# A nanobody interface on an Hpt domain protein

On one helix of an Hpt domain protein from Roseimaritima lies a methionine that the starting nanobody touched with both CDR1 and CDR3. It belongs to a largely nonpolar patch of methionines and leucines bordered by aspartates.

Target sequence: MNEHQKNRFSAALRRLAGDTDLLCCMASMVASDAEEVLAKLTRAIEAGDTASVSVTAHQLKGMLSTFETDSPVTELQELIDAARRHDAEATREQFQSLEPQLSELLAEISALQQRV

Starting nanobody (VHH) sequence: DVQLQESGGGLVQAGGSLRLSCAASGSTSSIRVMGWWRQAPGKEREFVARIMRDGNKYLADSVKGRFTISIDSAENTLALQMNRLKPEDTAVYYCFAAGYPPYWGQGTQVTVSS

That methionine, target M29, was initially met by binder R32 and Y100, which also formed a salt bridge and a hydrogen bond, respectively, with target D33. In the binder's framework, W37 rested on target L22 and hydrogen-bonded to D19.

Each variant was made from the best design so far, and all changes were in the binder. Numbering is sequential along each chain and follows no antibody scheme. All structures and binding effects were computed, and experiments would be needed to confirm them.

## CDR3 and CDR2 against the target helices

The first variant, F96->L/P102->G, altered CDR3 residues that lay against target L22 and L16, respectively. Compared with the starting design, it showed a predicted loss of affinity. No reliable pose emerged, but the changes may have reduced nonpolar contact and loosened the loop.

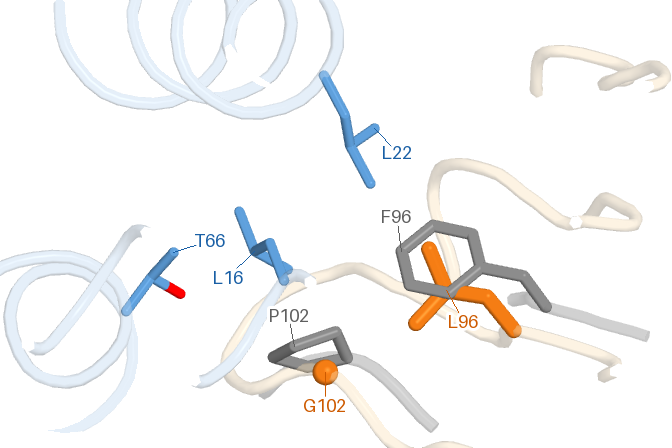
F96->L/P102->G near target L16, L22 and T66, with old side chains gray, new ones orange and target residues blue. The close-ups each come from a single predicted structure, whose polar contacts are dashed; some don't hold up in repeat predictions, and the text doesn't count them.

R50->N/A98->G/G99->D replaced a CDR2 arginine that grazed target C25, a CDR3 alanine resting on target M26, and a glycine skimming target M26 and M29. The predicted effect on binding was strongly detrimental. The binder could not be placed with confidence, although a carboxylate beside the methionines was one plausible cost.

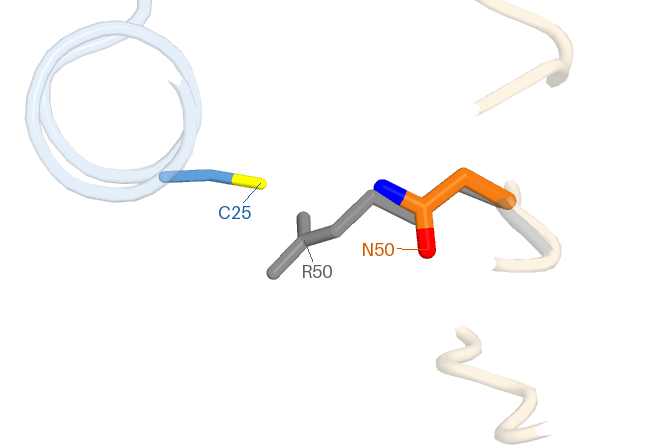
R50->N near target C25, overlaid on the earlier design's pose.

Y100->W/P102->E removed the proline on target L16 and a tyrosine that touched target M29, V30, G62 and M63 while hydrogen-bonding to D33 and the M29 backbone. The computed consequence was weakened binding. The pose was uncertain, and either the loss of the hydroxyl or a charge near leucine could have contributed.

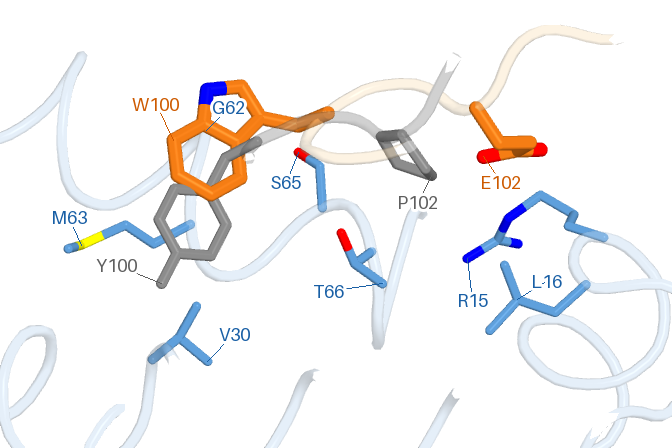
Y100->W/P102->E with target L16, V30, G62 and M63.

A98->I/Y100->Q enlarged the alanine on target M26 and replaced the same tyrosine with a flexible amide. Predicted binding went down sharply. No dependable structure resulted, so crowding at position 98 could not be distinguished from disruption at 100.

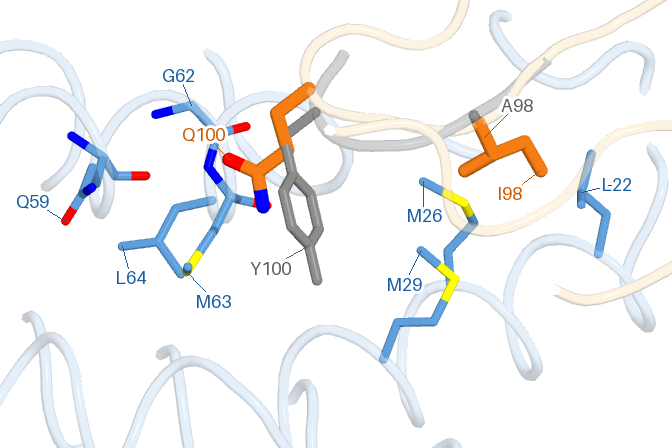
A98->I/Y100->Q on the earlier design's pose, near target M26, M29 and M63.

Y100->D/P102->F put an acid where tyrosine had bonded to target D33 and an aromatic ring where proline had met target L16. Relative to the best design so far, this binder showed a large predicted loss of affinity. Its placement was unresolved, but repulsion between the aspartates was a reasonable suspect.

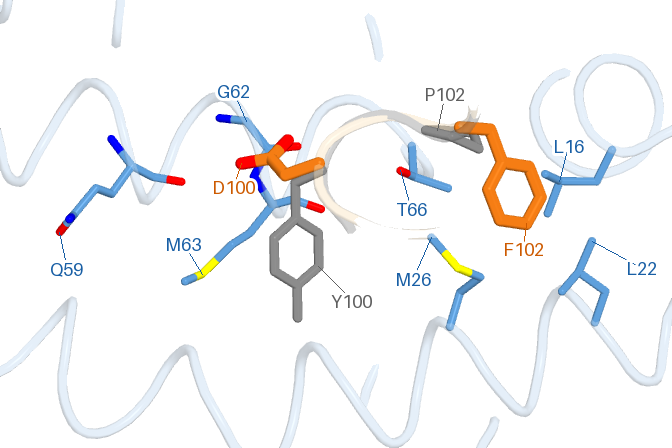
Y100->D/P102->F on the earlier design's pose, near target L16, M26 and M63.

A98->T changed only the alanine lying on target M26. Its modelled effect on binding was detrimental. Threonine still touched M26, and binder V33 gained contact with target M29, so the contacts did not explain the loss. A branched, partly polar side chain may have fitted less comfortably against methionine.

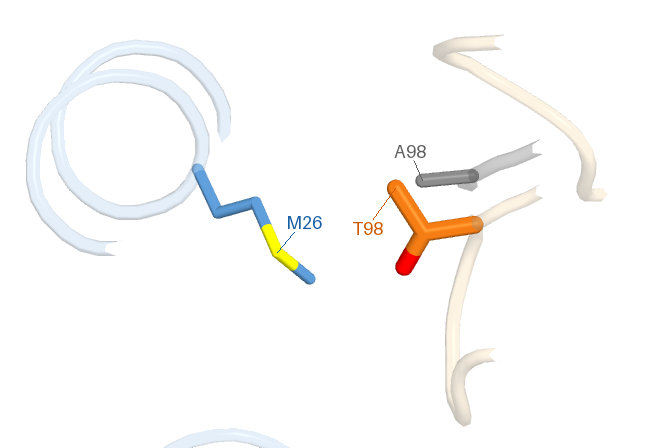
A98->T beside target M26.

R50->K kept the positive charge of the CDR2 residue that brushed target C25. The predicted consequence was roughly preserved binding. Lysine made no persistent contact, while binder Y100 gained a hydrogen bond to the target V30 backbone. The arginine's light touch apparently mattered little, and the starting design was retained.

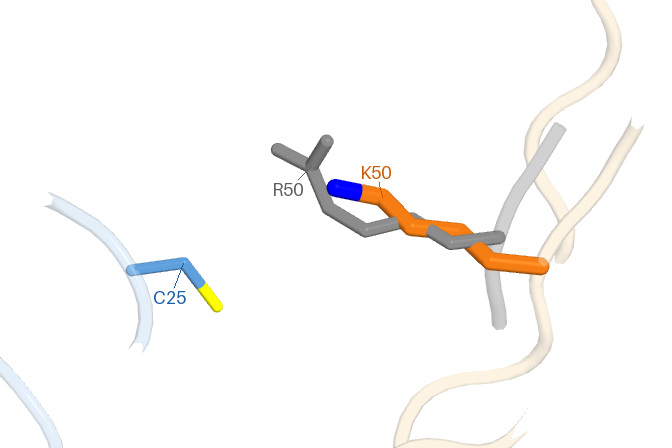
R50->K beside target C25.

## CDR1 and CDR3 around target M29

V33->I lengthened a CDR1 side chain that only just reached target M29. Predicted binding went up, and the change was carried forward. Isoleucine settled against M29, while binder P102 gained contact with target T66 and binder W104 hydrogen-bonded to the target R15 backbone. The extra carbon probably improved the fit against the nonpolar methionine.

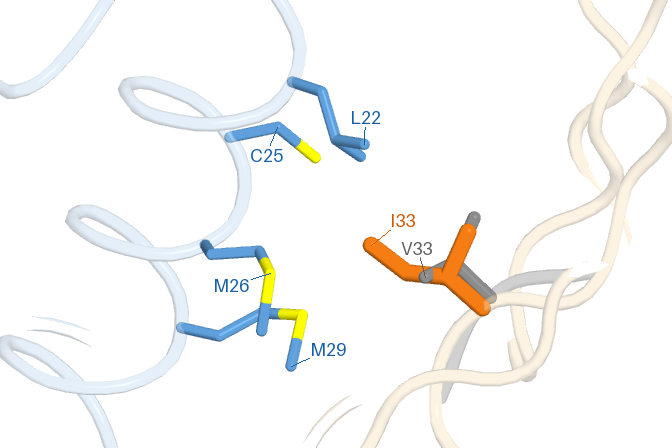
V33->I among target L22, C25, M26 and M29.

Y100->S kept a hydroxyl but removed the ring that lay across target M29, V30, G62 and M63. Against the best design so far, the variant showed a large loss of computed affinity. It had no trustworthy pose; in this version of the loop, serine presumably could not make up for the missing ring.

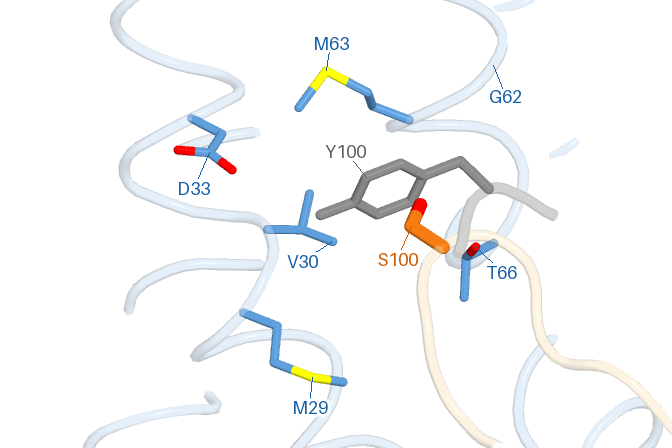
Y100->S with target M29, V30, D33 and M63.

I33->L/P101->I reshaped the side chain on target M29 and replaced a CDR3 proline that lightly touched target G62, S65 and T66. The predicted effect was favorable, and both changes were kept. L33 stayed on target M29, and I101 made only glancing contacts. The backbone of binder Y100 gained a hydrogen bond to target T66, although Y100 lost its hold on target M29 and G62. Removing proline may have let the loop resettle, but neither change was tested alone.

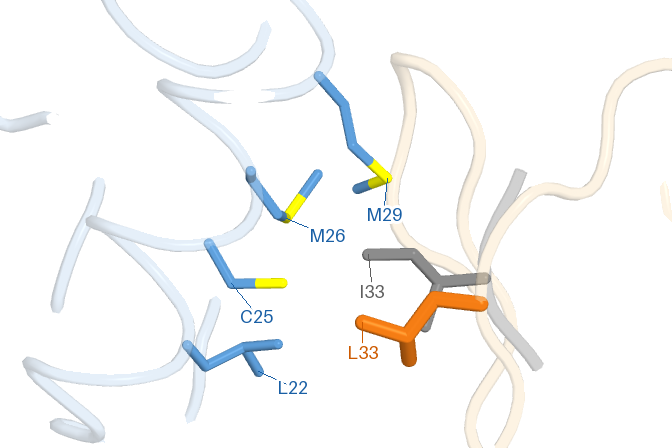
I33->L among target L22, C25, M26 and M29.

## CDR2 and CDR3, from target L16 to D33

Y58->W/F96->V changed a CDR2 residue with no lasting target contact and the phenylalanine then lying on target L16 and L22. The modelled consequence was greatly weakened binding. Neither new residue engaged the target steadily. Binder W37 gained packing against target D19, but binder R45, A98 and P102 lost contact with target A17, M26 and T66, respectively. Valine was probably too short to reach the leucines, though a cost from W58 could not be excluded.

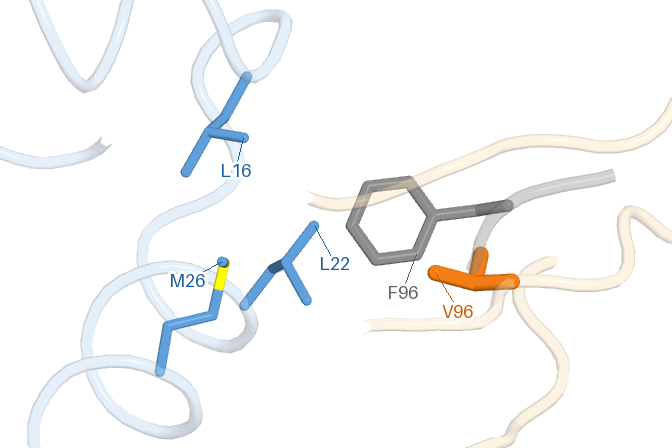
F96->V near target L16, L22 and M26.

M52->H/Y100->S/P102->L replaced a CDR2 methionine on target C25, the tyrosine engaging target V30, D33, M63 and T66, and the proline on target L16, M26 and T66. Predicted binding rose, and all three changes were carried forward. S100 hydrogen-bonded to target D33 and the M29 backbone while touching V30 and M63; L102 lay on target M26, and H52 merely grazed target C25.

Elsewhere, binder L33 moved from target M29 to L22, and binder W37 traded its bond to target D19 for contact with L16. Binder R45 bonded to the target R15 backbone, while binder R32 lost its salt bridge. Since serine alone had fared poorly, its acceptance probably depended on the altered surroundings, perhaps the replacement of both neighboring prolines.

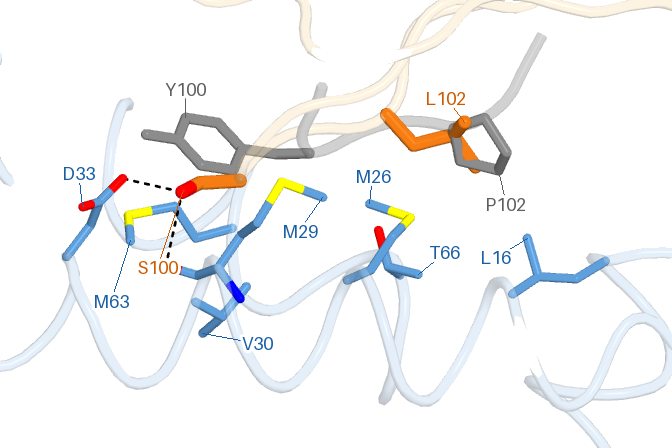
Y100->S/P102->L with target M26, M29, V30, D33 and M63.

F96->Y added a hydroxyl to the ring resting on target L22. Compared with the best design so far, predicted affinity was essentially unchanged, and F96 was retained. Tyrosine kept the contact, suggesting that the shared ring was what mattered.

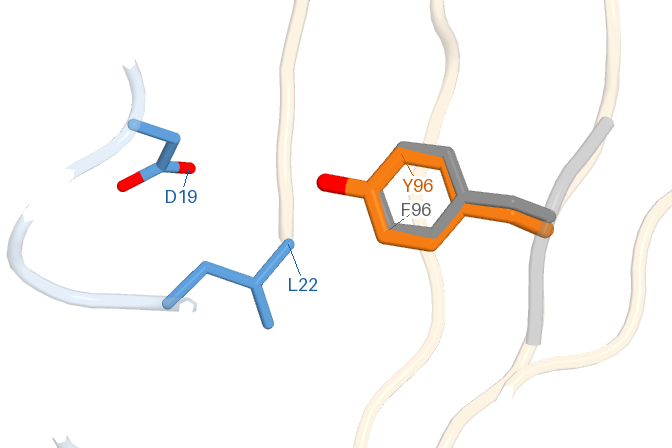
F96->Y near target D19 and L22.

## The loops over the methionine patch

A98->P/S100->Y/I101->L altered the alanine on target M26, the serine bonded to target M29 and D33, and the isoleucine by then seated on target G62 and M63. The computed effect was strongly detrimental. P98 touched target L22 and M26, Y100 bonded to target D33 and T66, and binder R50 paired with target D21. However, L101 only skimmed the surface, and binder R45 lost its hydrogen bond. Looser packing at 101 or strain from proline may have outweighed the added contacts.

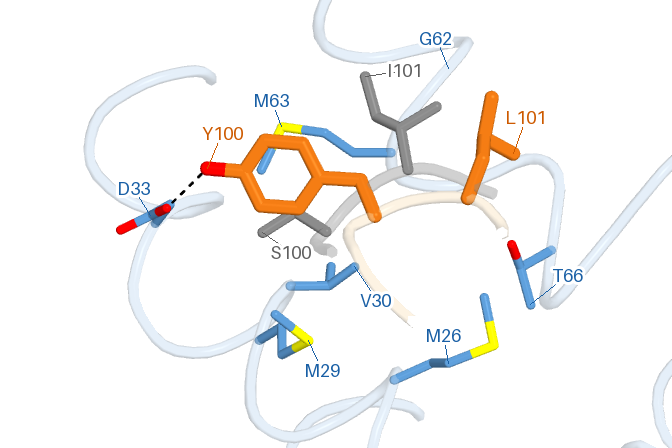
S100->Y/I101->L with target M29, D33, G62, M63 and T66.

L33->F/I101->L/L102->V reshaped the nonpolar residues on target L22, on G62 and M63, and on M26, respectively. The predicted consequence was much weaker binding. No reliable pose was found, but the result suggested that shape mattered as well as hydrophobicity.

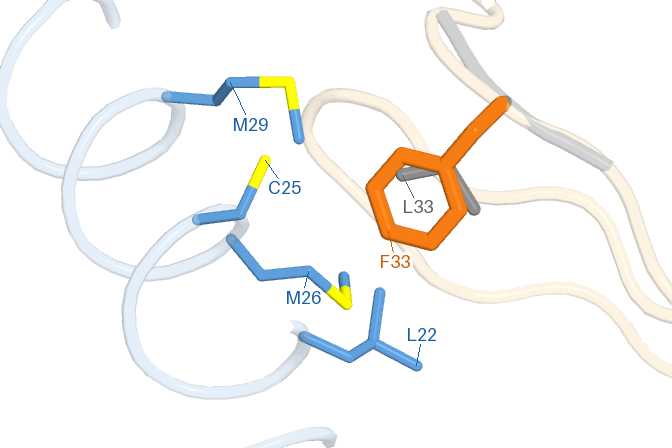
L33->F on the earlier design's pose, near target L22, C25, M26 and M29.

R50->L/G99->R/S100->Y replaced an arginine now salt-bridged to target D19, the glycine grazing target M26 and M29, and the serine bonded to target M29 and D33. Modelled binding fell steeply. The geometry was uncertain, though the missing charge at 50 and the added bulk in CDR3 were plausible causes.

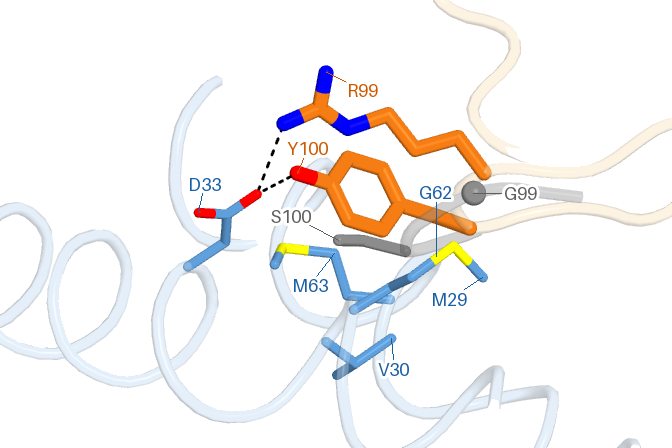
G99->R/S100->Y near target M29, V30, D33 and M63.

L33->G/G99->D/L102->Q removed the leucines on target L22 and M26 and put an acid in place of the glycine beside target M26 and M29. Relative to the best design so far, this binder showed a large predicted loss of affinity. It could not be positioned reliably; the changes probably deprived the nonpolar patch of suitable partners.

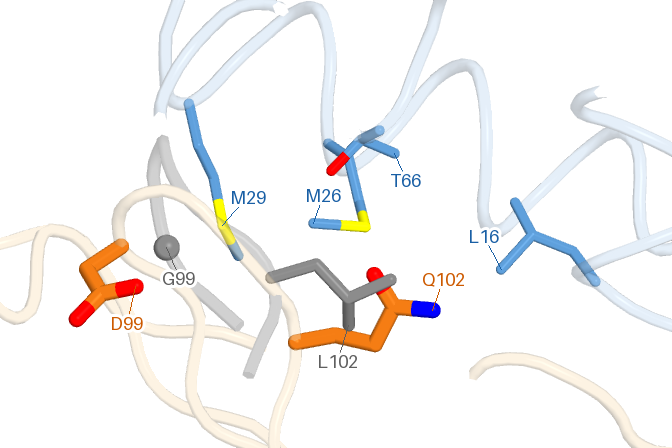
G99->D/L102->Q near target L16, M26, M29 and T66.

## The interface as a whole

The best design overall arose from the M52->H/Y100->S/P102->L variant. It differed from the start by V33->L/M52->H/Y100->S/P101->I/P102->L and was predicted to bind far better, with a confidently modelled interface.

Final sequence: DVQLQESGGGLVQAGGSLRLSCAASGSTSSIRLMGWWRQAPGKEREFVARIHRDGNKYLADSVKGRFTISIDSAENTLALQMNRLKPEDTAVYYCFAAGSILYWGQGTQVTVSS

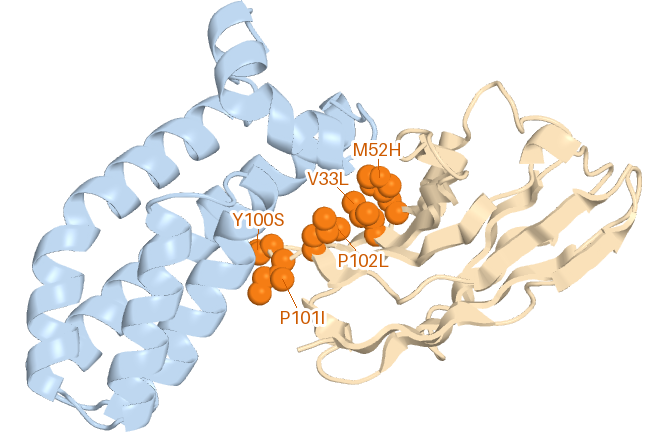
The final complex, with the target pale blue, the binder pale orange and side chains that differ from the start as orange spheres.

The predictions favored closely fitted nonpolar side chains over the target's leucines and methionines. These were an aromatic ring at binder position 96 and leucine at 33 against target L22, alanine at 98 and leucine at 102 against target M26, and isoleucine at 101 against target G62 and M63. Support for L33, I101 and L102 came only from combined changes.

At binder position 100, they favored a hydroxyl-bearing residue able to bond to target D33: tyrosine in the proline-containing loop, serine in the remodelled one. Polar contacts completed the interface, with binder R50 paired to target D19, binder R45 bonded to the target R15 backbone, and binder D1 bonded to target H58.

The predictions disfavored variants that removed the ring at 96, replaced A98, or introduced charge at 99, 100 or 102, although of these only A98->T was tested alone.